Substitutions in a helical minibinder against an SCP2 domain protein

The target, an SCP2 domain-containing protein from Actinomycetes: MTTPVLSPEWMQTYGELWNNTEATRQGLKKLSMVIEYRLAEDESRAGQIQVVLGEVVRAGAPADGVKPEFVLTANTDTWQRLGLGELPAAKAMVTREVKFRGPMAVAMANLPSLEAAMKMMGQIDGTDWSV

The starting binder: DLRSALENFIGILEGGKEALREKLEDPDATPEEIEKTARQILKQYKKFKKAFEEVVREELARRRAARGQ

Predicted starting complex, target first:
Amino acid sequence: MTTPVLSPEWMQTYGELWNNTEATRQGLKKLSMVIEYRLAEDESRAGQIQVVLGEVVRAGAPADGVKPEFVLTANTDTWQRLGLGELPAAKAMVTREVKFRGPMAVAMANLPSLEAAMKMMGQIDGTDWSV
Amino acid sequence: DLRSALENFIGILEGGKEALREKLEDPDATPEEIEKTARQILKQYKKFKKAFEEVVREELARRRAARGQ
């Protein structure tokens, strides 16, 4: 049984993992934001979470009329290597293997939590990484 | 390439500076919270410095291989 990466079902599992992970749930408890993940191979393959005071309250396809505060784009190989701990998030950012779009000051203030969020992509069992 | 990595690294440093400035200007921030933020940003700068140094080493190795063939 596999679930396509960033599909609505996959995003719901991701949101549940987020809400049970201290680094994300607690680390972002003062912030509310919408975060969108995209595949560089096909940017229409996107998933979105709405975070309210650290808690994911919506996870699924990008919602019409909602502009995300952060958009993180990487190819599937990069997402997998980040999630497996084979690529440090800092290196991915310096090389732009992960492209951020959004306020860098907010990203830097919350970097440990955002790093945890990126790594969680490799912690969802049964992910179908095909594009 | 190395130029792009340097530009990204500089942008990351500017982001950290802005984050600290915002904390210093926050009237509700305690001295303890400001100190925690500063330490965290410095810790992250060390991570990014190491990542940038690795990118430089890899690029120089690539260039030496291309010229030494």

The binder's two helices lie against a largely nonpolar helical patch on the target, formed by Ala90, Met93, Val94, Met104, Ala105, Met108, Ala109 and Leu111, with Lys91 and Arg96 nearby. All structures and binding effects here are model predictions, and experiments could show otherwise.

The first variant combines Q44M, F48G and A51S. Binder Gln44 touches target Met108 and Leu111, Phe48 covers both plus Ala90 and Met93, and Ala51 meets Ala90 and Lys91. Should these substitutions be made, predicted recognition deteriorates sharply. No reliable pose emerges, perhaps because glycine both empties a nonpolar contact and weakens the helix.

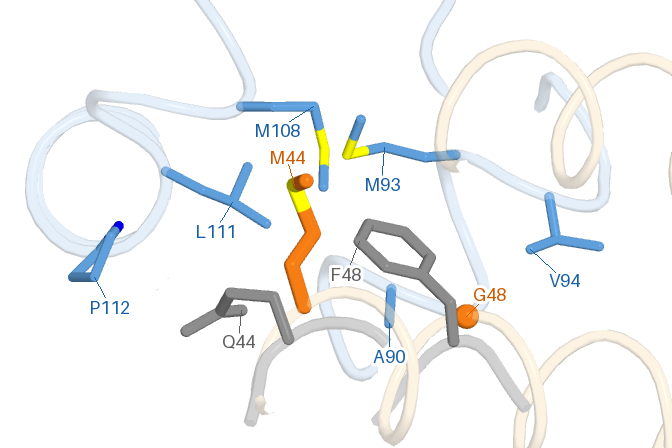
F48G and Q44M overlaid on the earlier pose near target Met93, Met108 and Leu111, with old side chains gray, new ones orange and target residues blue. Only one of the repeated predictions is pictured each time, with dashes for its possible hydrogen bonds; only those that persist from model to model count as bonds in the text.

Next come I12Q, A51F and V55Y. Binder Ile12 rests on target Met93 and Met108, Ala51 on Ala90 and Lys91, and Val55 grazes Val94 and Thr95. Assuming the binder acquires them, the modelled complex is far less stable. Its placement is uncertain; a polar amide between methionines and two bulky rings are all plausible causes.

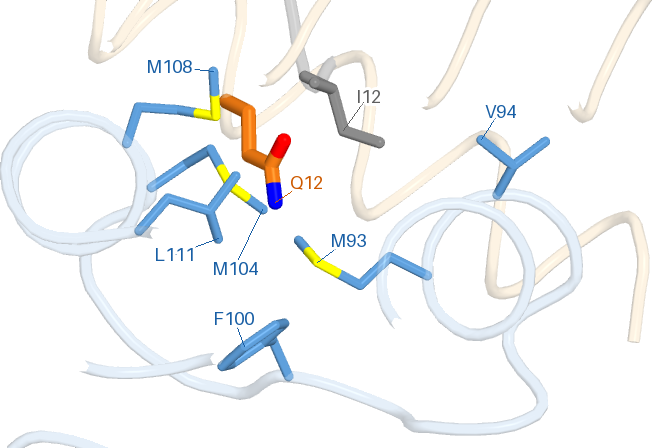
I12Q overlaid on the earlier pose near target Met93 and Met108.

I12L, F48L and E58R alter two of the binder's nonpolar contacts and Glu58, which forms a salt bridge with target Lys91. This variant is predicted to bind about as tightly as the starting design, which is retained. Leu12 adds target Met104, Leu48 keeps only Ala90 and Met108, and the salt bridges from binder positions 47 and 58 disappear. Gains and losses may cancel.

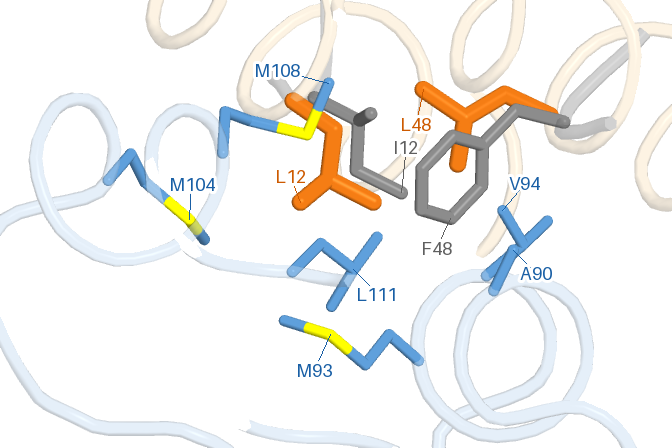
F48L and I12L beside target Ala90, Met93, Met104 and Met108.

I12H and E54Q replace the isoleucine on target Met93 and Met108 and another salt bridge partner of Lys91. With these, predicted recognition falls steeply. No dependable pose is found. Histidine, like glutamine, may be too polar for position 12, though the lost charge could also matter.

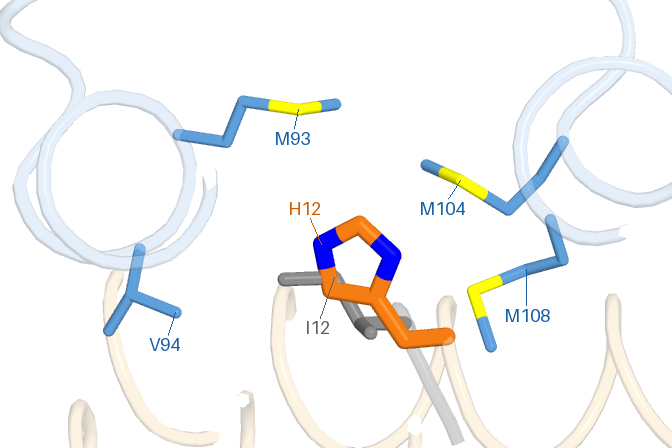
I12H beside target Met93, Val94, Met104 and Met108.

N8L and Q44N follow. Binder Asn8 hydrogen bonds to the backbone of target Val94 and touches Arg96, while Gln44 lies on Met108 and Leu111. Assuming both are made, the computed complex is more stable, and this becomes the best design so far. Leu8 trades the hydrogen bond for packing on Met93 and Val94. The shorter Asn44 bonds to the Met108 backbone, while binder Gln40 loses its bond to target Ala109. Either substitution could supply the gain.

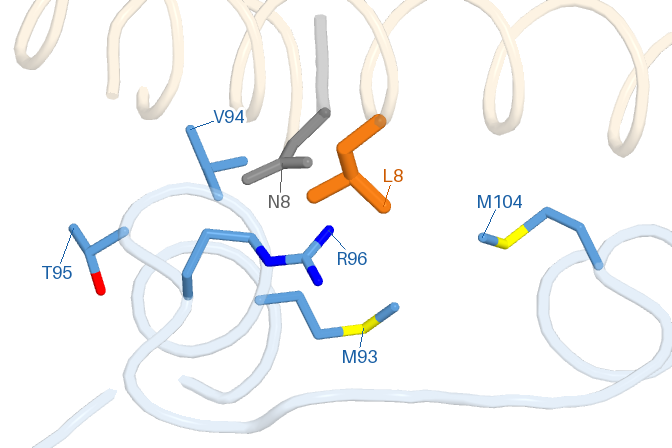
N8L beside target Met93, Val94 and Arg96.

L8W, F52Y and V55I enlarge three binder residues around target Val94: Leu8 and Val55 sit against it, and Phe52 only brushes it. The variant is predicted to bind less tightly than the best design so far. Trp8 reaches target Phe100 and Met104 and Ile55 adds Thr95, but binder Glu54 loses its salt bridge to Lys91. The extra bulk may shift the helices.

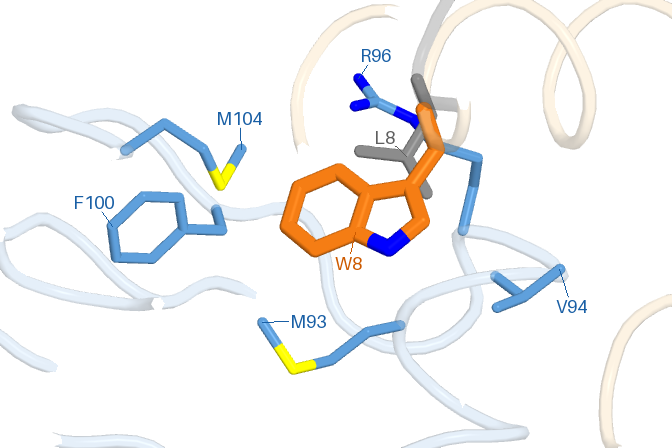
L8W beside target Met93, Val94, Phe100 and Met104.

In L8I, A19L and K23R, the outgoing leucine contacts target Met93 and Val94, the alanine contacts Ala105, and the lysine sits near the like charge of target Lys30. Should these be made, recognition is expected to weaken. Ile8 loses Met93, Leu19 meets Ala109 instead of Ala105, and binder Ile41 and Tyr45 leave Met108, suggesting a looser fit.

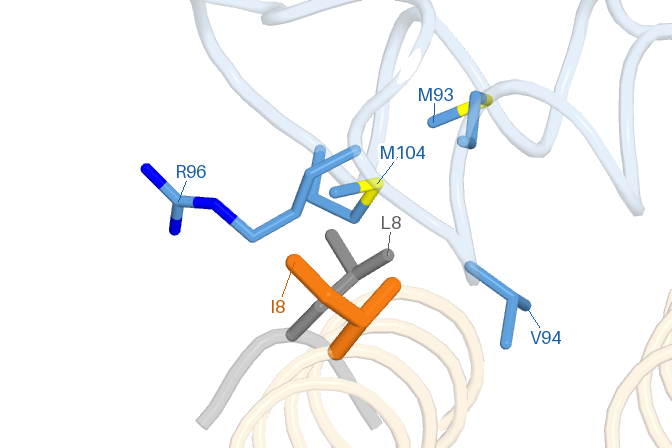
L8I beside target Met93 and Val94.

L8N, I12M and F48V change the center. Binder Leu8 touches target Met93 and Val94, Ile12 now touches Met104 and Met108, and Phe48 spans the patch from Ala90 to Leu111. With all three, the modelled complex is more stable, and the variant is carried forward. Asn8 regains its backbone bond, Val48 touches only Met108, and Met12 spreads across Met93, Val94, Met104 and Met108. Flexible methionine may take over surface that the ring vacates.

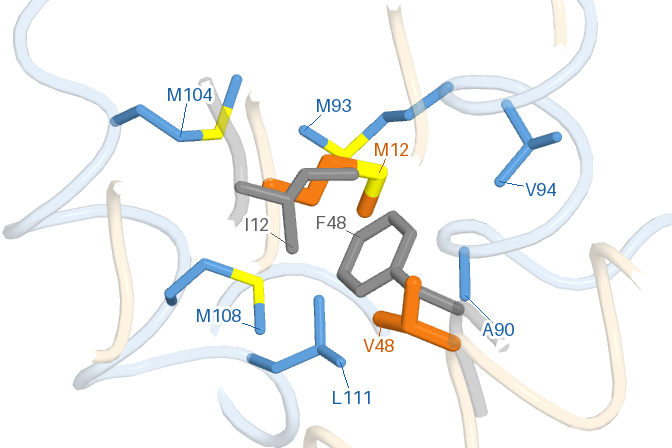
F48V and I12M among target Met93, Val94, Met104 and Met108.

A5G, F52K and E58Q replace two binder residues that skim target Val94 and the glutamate paired with Lys91. Predicted binding is much weaker than for the best design so far, with no trustworthy pose. The salt bridge alone may not explain this, since an earlier variant tolerated its loss; glycine and lysine could also disturb the binder's fold.

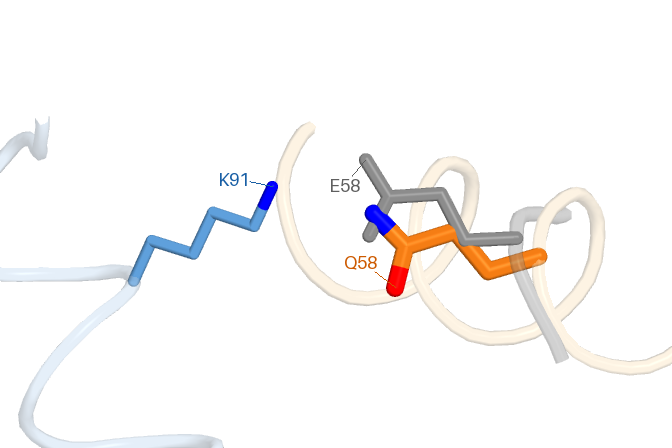
E58Q overlaid on the earlier pose beside target Lys91.

S4M, K47D and A51L act on a serine at the fringe of target Val94 and Arg96, a lysine lying on Leu111, and the alanine against Ala90 and Lys91. Should they be made, predicted recognition deteriorates. Met4 gains Arg96 and Leu51 gains Pro88, but Asp47 makes no lasting contact and binder Val48 leaves Met108. Leucine may prop the second helix away.

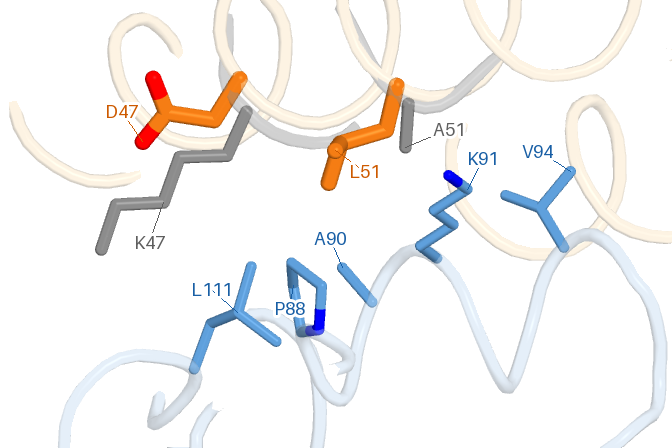
A51L and K47D near target Pro88, Ala90, Lys91 and Leu111.

A51P and E54Q change that same alanine and the binder's Glu54, which pairs with target Lys91. Assuming the binder acquires both, the computed complex is less stable. Pro51 loses Ala90, Gln54 scarcely reaches Lys91, and the Glu58 salt bridge also goes. Proline probably distorts the helix facing this lysine.

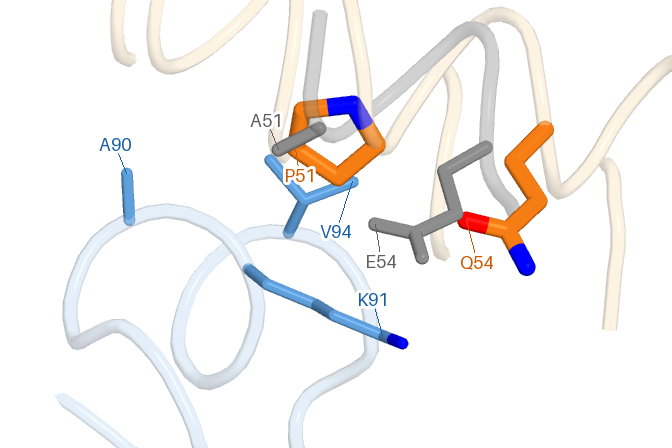
A51P and E54Q beside target Ala90, Lys91 and Val94.

A5S, G15Y and E54K come next. Binder Ala5 lightly touches target Val94, Gly15 lies near Met104, Ala105 and Met108, and Glu54 pairs with Lys91. The variant is predicted to bind far less tightly. It docks differently, with Tyr15 on Pro88, Ala90 and Lys91, and Lys54 on Ala105. A ring with little room and a reversed charge could each disfavor the original pose.

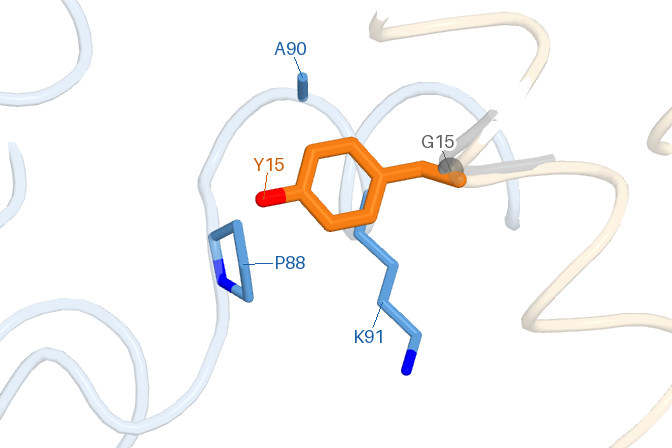
G15Y near target Pro88, Ala90 and Lys91, with the earlier binder overlaid on the variant's pose.

A19I, N44H and E54F replace the binder's contact with target Ala105, its hydrogen bond to the Met108 backbone, and a salt bridge to Lys91. With these, recognition is expected to drop severely. No pose is well defined, so the cause is unclear, though each new residue is bulkier.

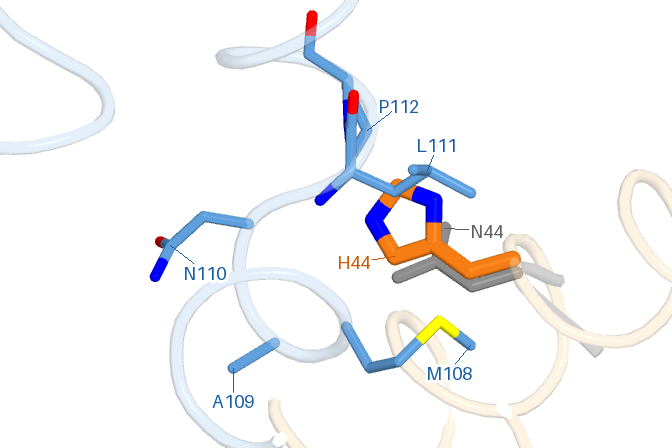
N44H overlaid on the earlier pose near target Met108 and Leu111.

N44M, K47M and A51F make the second helix more hydrophobic. Binder Asn44 bonds to target Met108, Lys47 lies on Leu111, and Ala51 meets Ala90 and Lys91. Assuming these changes, the modelled complex is much less stable. Phe51 adds Pro88 and Val94 and Met47 moves to Ala90, but the backbone bonds from positions 8 and 44 both vanish, as does Val48's contact with Met108. The ring may wedge the partners apart.

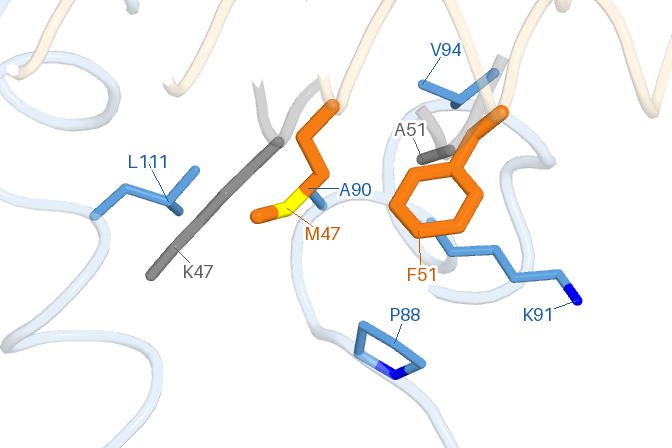
A51F and K47M near target Pro88, Ala90, Lys91 and Val94.

A5Y, L6Y and Y45H involve binder Ala5, just within reach of target Val94, Leu6, with no persistent contact, and Tyr45, resting on Met108. The variant is predicted to bind more tightly and becomes the best design so far. Tyr5 covers Val94 and Thr95, and binder Val55 gains Val94, while Tyr6 stays clear of the target and His45 only grazes Met108. Tyr5 is the likeliest contributor, though it is not tested alone.

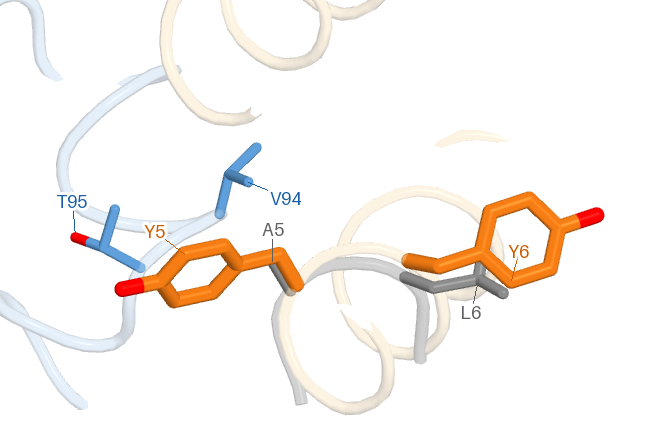
A5Y and L6Y near target Val94 and Thr95.

G16W, A19L and N44F replace a glycine close to target Met108, the alanine on Ala105, and the asparagine bonded to the Met108 backbone. Should they be made, predicted recognition deteriorates sharply. The binder finds no convincing placement, plausibly through crowding and loss of the hydrogen bond.

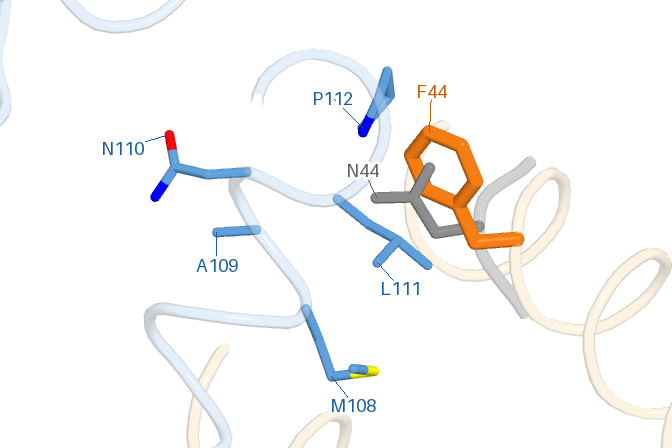
N44F overlaid on the earlier pose near target Met108, Ala109 and Leu111.

E18D, K23L and E58R alter binder Glu18 on target Ala105, Lys23 near target Lys30, and Glu58 paired with Lys91. With these, the computed complex is far less stable. Asp18 and Leu23 hold no contacts, Arg58 drifts toward Ala105 and Val106, and binder Met12 and Val55 lose Val94. E58R appeared earlier without a net cost, so the shortened Asp18 or the changed surroundings may matter.

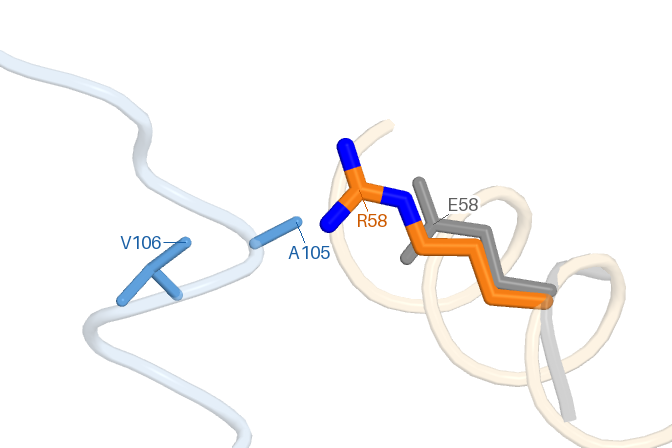
E58R near target Ala105 and Val106, with the earlier binder overlaid on the variant's pose.

The best design overall carries A5Y, L6Y, I12M, Q44N, Y45H and F48V, and is predicted to bind far better than the start, with a well-defined interface.

Its sequence: DLRSYYENFIGMLEGGKEALREKLEDPDATPEEIEKTARQILKNHKKVKKAFEEVVREELARRRAARGQ

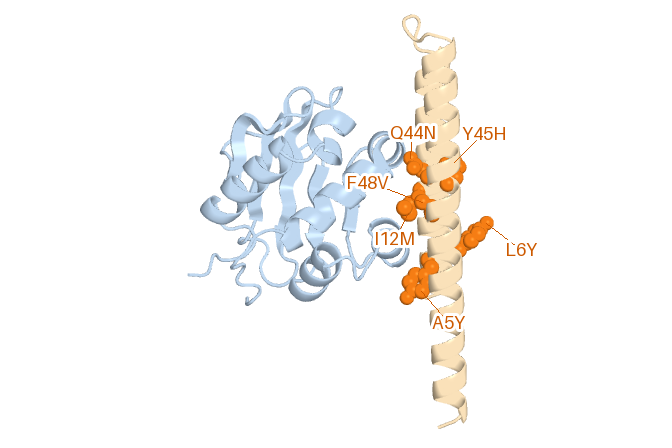
The final complex, with the target pale blue, the binder pale orange and side chains that differ from the start as orange spheres.

The predictions favor a nonpolar chain at binder position 12, such as methionine, across target Met93, Val94, Met104 and Met108. Valine suffices beside it at 48, and tyrosine at 5 can cover Val94 and Thr95. Asparagines at 8 and 44 bond to the target backbone at Val94 and Met108, although leucine also serves at 8. Lys47 lies on target Leu111, and glutamates at 54 and 58 suit the region around Lys91, with Glu58 forming the final salt bridge.

The predictions also favor keeping binder positions 15, 16, 19 and 51 small. They disfavor polar residues at 12, glycine at 48, proline at 51, and rings or methionine at 44. Because the substitutions come in groups, these preferences are inferences, and extra contacts alone do not reliably improve predicted binding.